Scientist: The target is ferrous iron transport protein A from Actinomycetes. The site covers a set of beta strands, their adjoining loops and one helix residue, and the binder is an antibody Fv.

Target: MTHPVDLIRAVPLGTRMTVRRRIPGGFSDALGELIARSDDDCTVETRRGPVTIPLSEVSAAKQVPPPPPRRAPRRPPA

Starting design: VH: QVQLVQSGAEVKKPGASVKVSCKAFGYTFTDGLMHWVRQAPGQGLEWVGWIIPRSGLTRYAQKFQGRVTMTRDTSISTAYMELSRLRSDDTAVYYCARMPISPTGSDYSYWGQGTMVTVSS VL: DIQMTQSPSSVSASVGDRVTIACQASQSISSILNWYQQRPGKAPQLLIYKASSLASGVPSRFSGSGSGTDFTLTINSLQPEDFATYYCQQYDWLPFTFGGGTKLEIK

Structure prediction before any mutation:
Amino acid sequence: MTHPVDLIRAVPLGTRMTVRRRIPGGFSDALGELIARSDDDCTVETRRGPVTIPLSEVSAAKQVPPPPPRRAPRRPPA
Amino acid sequence: QVQLVQSGAEVKKPGASVKVSCKAFGYTFTDGLMHWVRQAPGQGLEWVGWIIPRSGLTRYAQKFQGRVTMTRDTSISTAYMELSRLRSDDTAVYYCARMPISPTGSDYSYWGQGTMVTVSS
Amino acid sequence: DIQMTQSPSSVSASVGDRVTIACQASQSISSILNWYQQRPGKAPQLLIYKASSLASGVPSRFSGSGSGTDFTLTINSLQPEDFATYYCQQYDWLPFTFGGGTKLEIK
């Protein structure tokens, strides 16, 4: 069984993932592309923007399939 | 048109601080990240760090940790980089930039015009 | 930190030449690499992203290749406007790091 931090370190950047973070009283999930990583944290581009998660707080991670095409995606101007 | 407009050149003495501004036009400032990159005269490019304008979260290259502070004011679409305890080897052009952050679909790159910071006694 | 080693540090070539510039990462970065062109006195401009994808508006004489640790930028028919310095940059791991640059001079 792959440790979730090991998965985050091993997958190609751009992989669509769910990353679960421990928080007081439960968990918080970030869903989106893995856009950055370091020895200490990772950053996931979610619908609400980028979210940086300390690897020490990660409780679970998995790859998810790309979402099906829906309406034309909004492209950021920069 | 996307444009990043930086504050003007600065001349500083060793030990001082400098704060460079970067005003964004033509896109939603709170989307994505803003990078800071510097280039000493005749030298290569060096990543200083980034700020996430929506949240204010920052990441800095280790050599700048403790001397650099990146902030932003979302009401005026402006990012700032402050570098303290300046040394002569901090003399460089400082750029704010939007760079590719998603390997699956990004082909954009937008750089400010650069701000020359000269540190001399 | 991932070290990016560019070679050569400078190259002189004639208009019409084919020029290659190499970039080597100290560990695998998959294909998570940009190439930038910087003309004197100007900010860098993106040429290639994801190692091999041409950025919008970049002439087809530029191409990028490689994956893992070894990457190449190729200019197939050098033009006078290609006089510039070229940088590779990895964005797989923080901190982001650039190669030392390759200055291209026209003979």

How should I read the comparisons?

Colleague: Every effect rests on how a structure prediction model rates the interface, so structures and outcomes alike are computed, not measured. H: and L: mark the antibody's heavy and light chains, and unprefixed residues are the target's. Numbering is sequential along each chain. Each step is compared with the working design, the best so far.

Scientist: What does H:Pro103Ala do in CDR-H3?

Colleague: It is predicted to weaken binding. The proline rests against Gly14 in a target loop, and with alanine the model cannot place the antibody reliably. Proline's ring may both stiffen the CDR and cover the backbone that glycine leaves exposed.

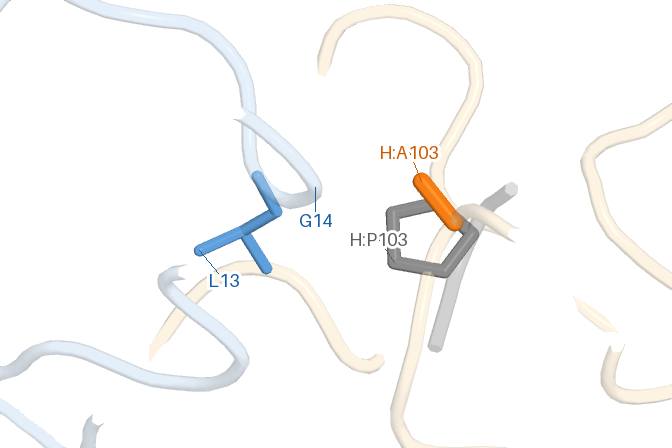
H:Pro103Ala beside Leu13 and Gly14, with the old side chain gray, the new one orange and target residues blue. In every panel, a dashed line is a polar contact in that particular model; the description keeps to bonds found in a majority of the models.

Scientist: And H:Tyr110Lys, at the base of that loop?

Colleague: That is predicted to be deleterious. The tyrosine only grazes Ala78, and the lysine variant has no dependable pose, so the contacts do not explain the loss.

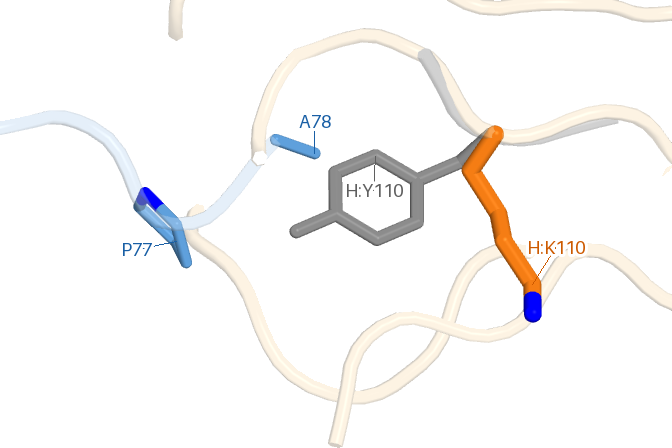
H:Tyr110Lys laid onto the earlier pose, near Pro77 and Ala78.

Scientist: What about H:Pro103Tyr + L:Trp93Asp?

Colleague: Binding is predicted to weaken. The pair removes both the proline on Gly14 and the CDR-L3 tryptophan that lies against Arg9, Arg37 and Ser38. The resulting arrangement is uncertain, and neither substitution can be blamed alone.

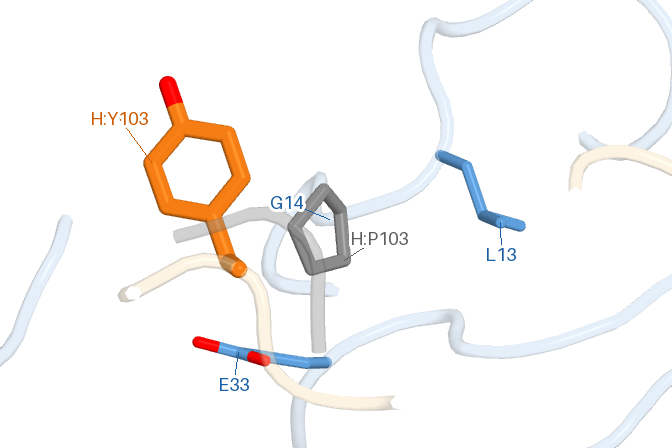
H:Pro103Tyr laid onto the earlier pose, with Leu13, Gly14 and Glu33.

Scientist: How does H:Ser102His fare?

Colleague: It is predicted to be deleterious. This CDR-H3 serine just brushes Ile35, and the histidine variant cannot be placed with confidence. A ring may be too bulky so near the target strand.

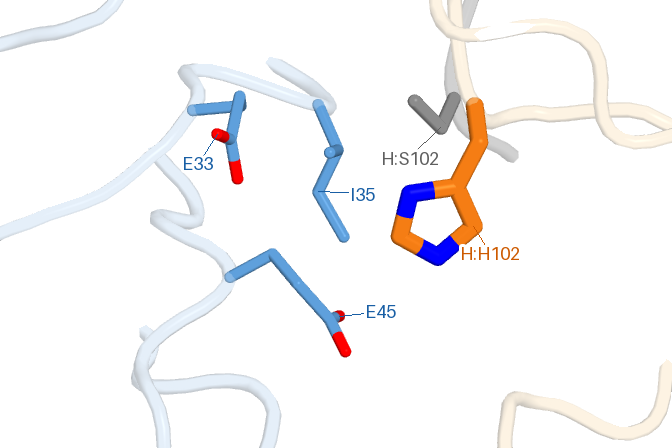
H:Ser102His with Glu33, Ile35 and Glu45.

Scientist: And H:Ser102Gly at the same position?

Colleague: Glycine is predicted to strengthen binding, and it enters the working design. The glancing contact becomes a hydrogen bond between the backbones of H:Gly102 and Ile35. Without a side chain, the loop can probably bend or approach closely enough to pair with the strand.

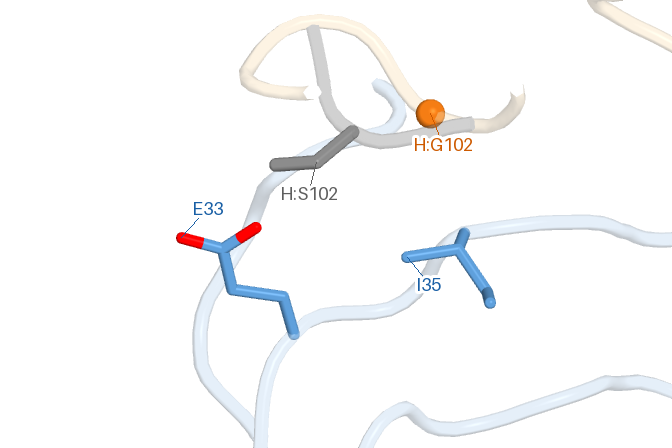
H:Ser102Gly with Glu33 and Ile35.

Scientist: What happens with H:Ile52Gly + H:Arg59Glu in CDR-H2?

Colleague: This step is predicted to weaken binding greatly. H:Ile52 sits against Pro50, while H:Arg59 hydrogen-bonds to Ser38 and forms a salt bridge with Asp41. The variant has no reliable pose. Glycine removes nonpolar surface and glutamate could repel Asp41, but their effects cannot be separated.

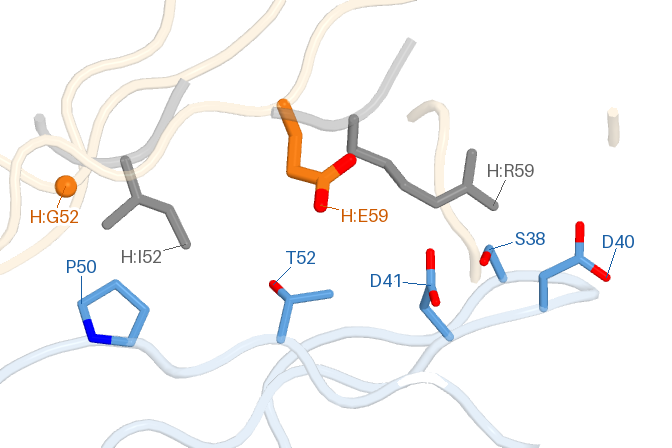
H:Ile52Gly + H:Arg59Glu with Ser38, Asp40, Asp41, Pro50 and Thr52.

Scientist: What does H:Leu33Phe do in CDR-H1?

Colleague: It is predicted to be beneficial and is carried forward. Leucine contacts Pro50 alone, whereas phenylalanine reaches Ile35, Thr43 and Pro50, suggesting that a broad ring better covers this largely nonpolar patch. Elsewhere, L:Leu94 gains contact with Ser38, and H:Ile101 loses its packing against Ile35.

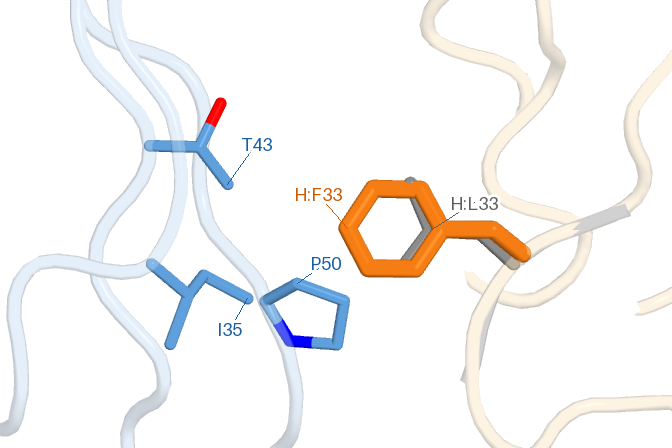
H:Leu33Phe with Ile35, Thr43 and Pro50.

Scientist: How about L:Asp92Gln in CDR-L3?

Colleague: It is predicted to weaken binding sharply. Aspartate makes a salt bridge with Arg37, while glutamine merely skims Arg37 and Leu13. Being polar is apparently no substitute for the negative charge.

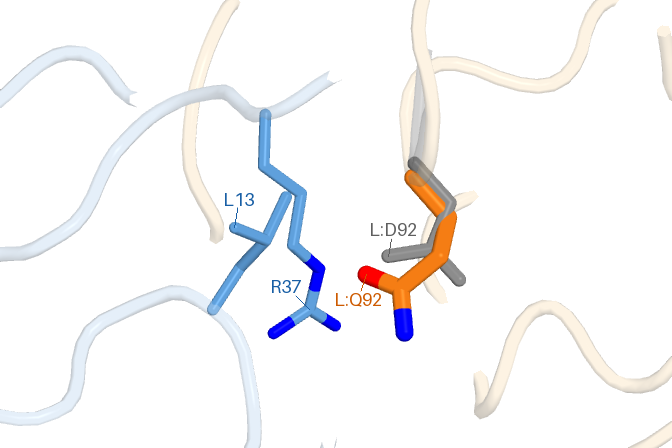
L:Asp92Gln with Leu13 and Arg37.

Scientist: And H:Ile101Leu in CDR-H3?

Colleague: The swap is predicted to be deleterious. Both isomers touch Ile35 and Ala36 only lightly, but nearby H:Thr104 loses its hydrogen bond and packing with Glu33. Isoleucine, which branches close to the backbone, may help hold the loop's shape.

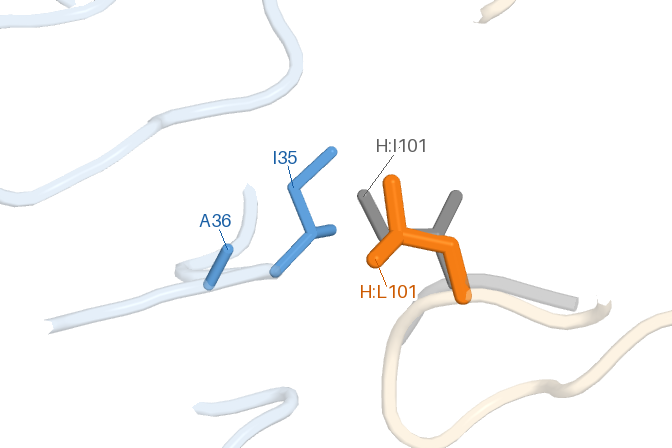
H:Ile101Leu with Ile35 and Ala36.

Scientist: What comes of H:Gly102Ser + L:Trp93Asn?

Colleague: Together they are predicted to weaken binding. Serine loses the backbone bond to Ile35. Asparagine hydrogen-bonds to Asp39 and the Ser38 backbone, but gives up the tryptophan's contacts with Arg9 and Arg37. The antibody also shifts: H:Ser55 and H:Leu57 meet Pro50, and L:Asp92 gains a backbone hydrogen bond to Arg37, while H:Phe33 leaves Thr43 and Pro50, and H:Trp50 leaves Ala36. The new contacts seem not to repay those lost.

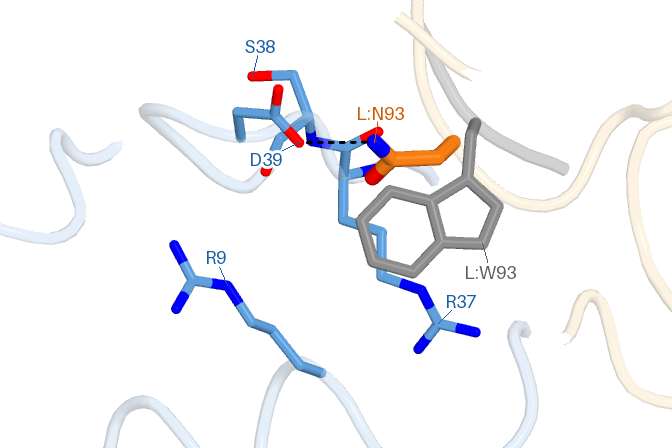
L:Trp93Asn with Arg9, Arg37, Ser38 and Asp39.

Scientist: And L:Trp93Arg + L:Leu94His?

Colleague: That pair is predicted to be strongly deleterious. Besides the tryptophan, it replaces a leucine that lies against Arg37 and Ser38 and shares a backbone hydrogen bond with Arg37. No trustworthy pose emerges. Another positive charge near Arg9 and Arg37 could be unfavorable, though the histidine may contribute too.

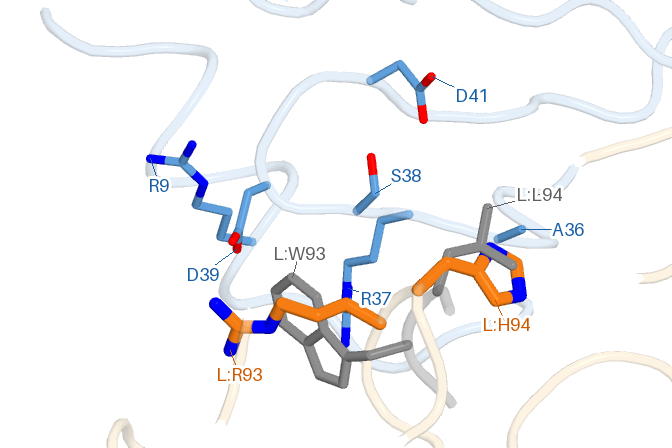
L:Trp93Arg + L:Leu94His with Arg9, Ala36, Arg37, Ser38, Asp39 and Asp41.

Scientist: What does H:Arg54Asp do in CDR-H2?

Colleague: It is predicted to be neutral, and the working design keeps arginine. A hydrogen bond to the Arg48 backbone gives way to a faint contact with that residue, so the bond appears to add little.

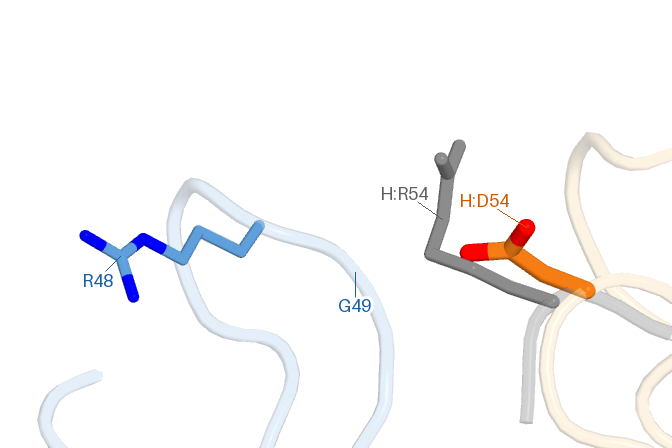
H:Arg54Asp with Arg48 and Gly49.

Scientist: How does L:Asp92Tyr compare?

Colleague: Binding is predicted to weaken greatly. Tyrosine cannot supply the salt bridge to Arg37, and the antibody's placement becomes uncertain. As with glutamine, the missing charge is a likely cause.

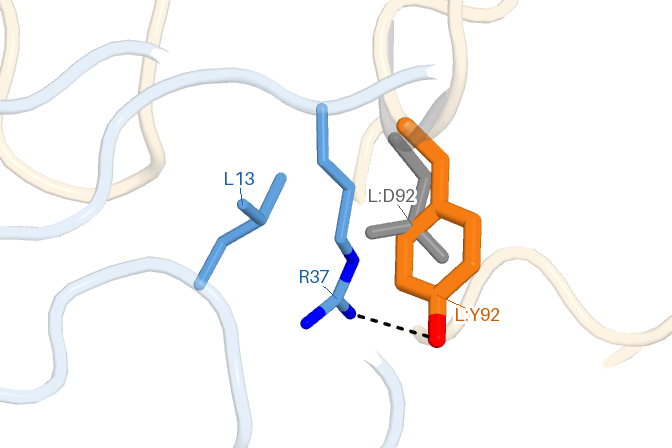
L:Asp92Tyr with Leu13 and Arg37.

Scientist: And L:Trp93Glu on its own?

Colleague: It is predicted to be highly deleterious. An acid might seem suited to Arg9 and Arg37, yet the model finds no convincing pose. Tryptophan's broad aromatic face, a good partner for arginine side chains, probably matters more here than an opposite charge.

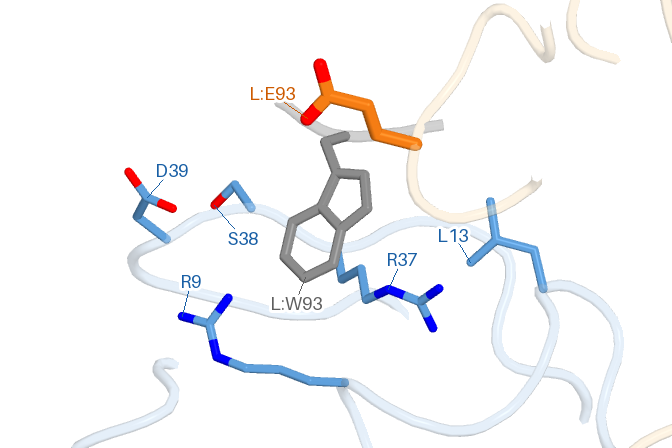
L:Trp93Glu with Arg9, Leu13, Arg37, Ser38 and Asp39.

Scientist: What about L:Leu94Pro?

Colleague: Proline is predicted to weaken binding severely, and its contacts cannot be assigned reliably. It lacks an amide hydrogen and restricts the main chain, either of which could disrupt the backbone bond that leucine makes with Arg37.

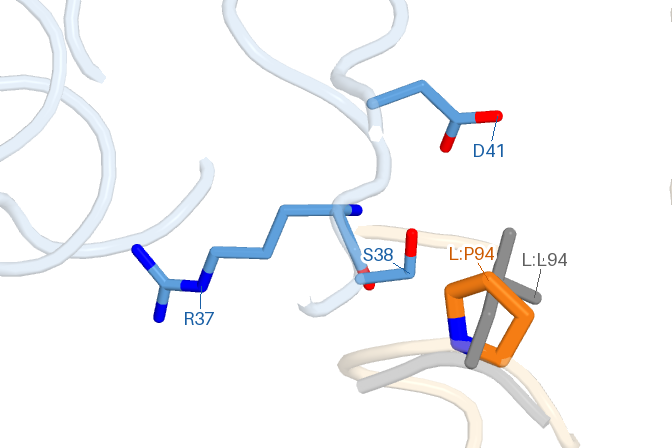
L:Leu94Pro laid onto the earlier pose, with Arg37, Ser38 and Asp41.

Scientist: What follows from H:Phe33Ile + H:Gly102Leu?

Colleague: This step is predicted to be strongly deleterious. Both original residues engage Ile35, one through its ring and one through its backbone, and without them the pose is unresolved. Lost ring contact, crowding by leucine or both could be responsible.

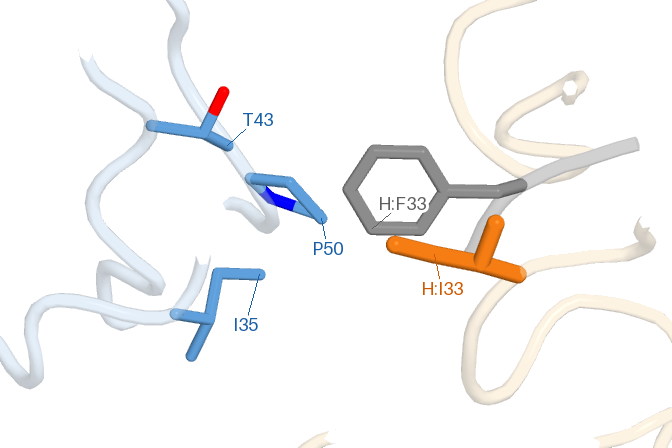
H:Phe33Ile with Ile35, Thr43 and Pro50.

Scientist: And H:Phe33Ser alone?

Colleague: It is predicted to weaken binding greatly. Serine keeps no consistent contact with the target, and the antibody shifts. H:Gly102 loses its bond to Ile35 and H:Thr104 lets go of Glu33, although H:Ser55 picks up Pro50 and L:Leu94 picks up Ala36. The ring seems to anchor the pose on which those CDR-H3 contacts depend.

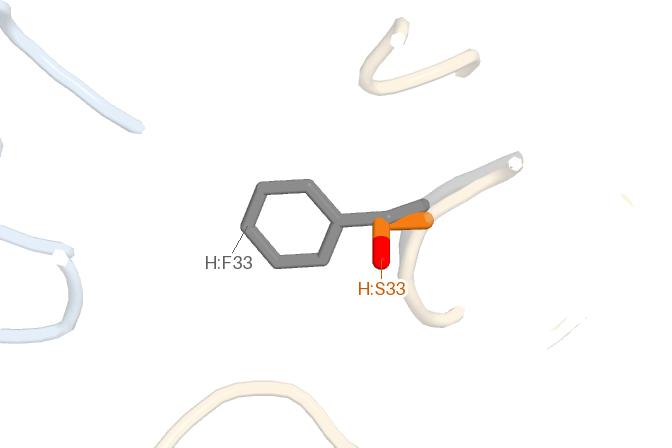
H:Phe33Ser with the old binder laid onto the new pose and no target residue near enough to draw.

Scientist: What does H:Leu57Gln + L:Ile32Leu do?

Colleague: The pair is predicted to strengthen binding, and both join the working design. In CDR-H2, H:Leu57 hardly reaches Thr52, whereas glutamine rests against it and hydrogen-bonds to its backbone. In CDR-L1, L:Leu32 turns a marginal touch on Leu13 into nonpolar packing. Either or both could account for the gain.

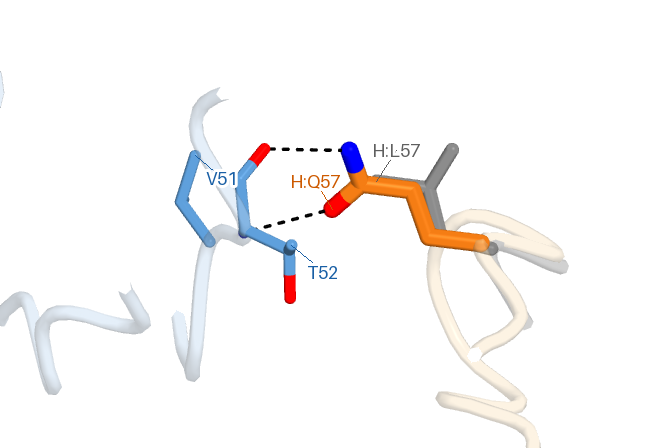
H:Leu57Gln with Val51 and Thr52.

Scientist: Which design ranks highest overall?

Colleague: The one carrying H:Leu33Phe + H:Leu57Gln + H:Ser102Gly + L:Ile32Leu. It is predicted to bind far better than the start, with moderate confidence in the modelled interface.

Final design: VH: QVQLVQSGAEVKKPGASVKVSCKAFGYTFTDGFMHWVRQAPGQGLEWVGWIIPRSGQTRYAQKFQGRVTMTRDTSISTAYMELSRLRSDDTAVYYCARMPIGPTGSDYSYWGQGTMVTVSS VL: DIQMTQSPSSVSASVGDRVTIACQASQSISSLLNWYQQRPGKAPQLLIYKASSLASGVPSRFSGSGSGTDFTLTINSLQPEDFATYYCQQYDWLPFTFGGGTKLEIK

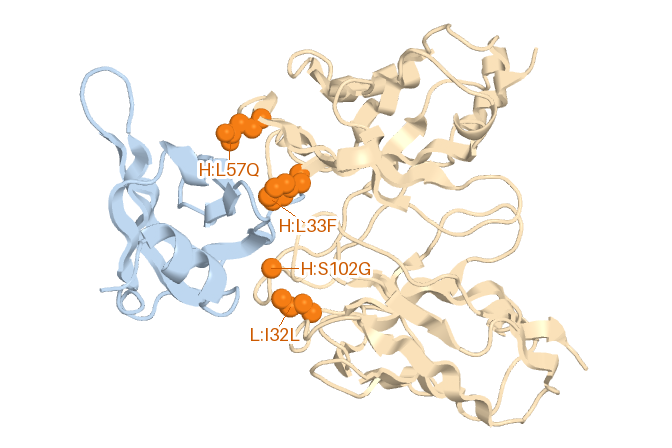
The whole final complex, with the target pale blue, the binder pale orange and side chains that differ from the start as orange spheres.

Scientist: So what does this target want from a binder?

Colleague: Around Arg37, the predictions favor an acid at L:Asp92, a large aromatic at L:Trp93 and a backbone free to hydrogen-bond at L:Leu94. Across the strands, they favor a ring at H:Phe33 over Ile35, Thr43 and Pro50, and no side chain at H:Gly102, with H:Ile101 and H:Pro103 kept on either side. Support comes only from paired substitutions for nonpolar H:Ile52 and L:Leu32, the amide of H:Gln57 and the positive charge of H:Arg59 facing Asp41. H:Arg54 appears more tolerant.

The predictions argue against removing the charge of L:Asp92, trading H:Phe33 or L:Trp93 for polar or charged residues, putting proline at L:Leu94 and adding bulk at H:Gly102.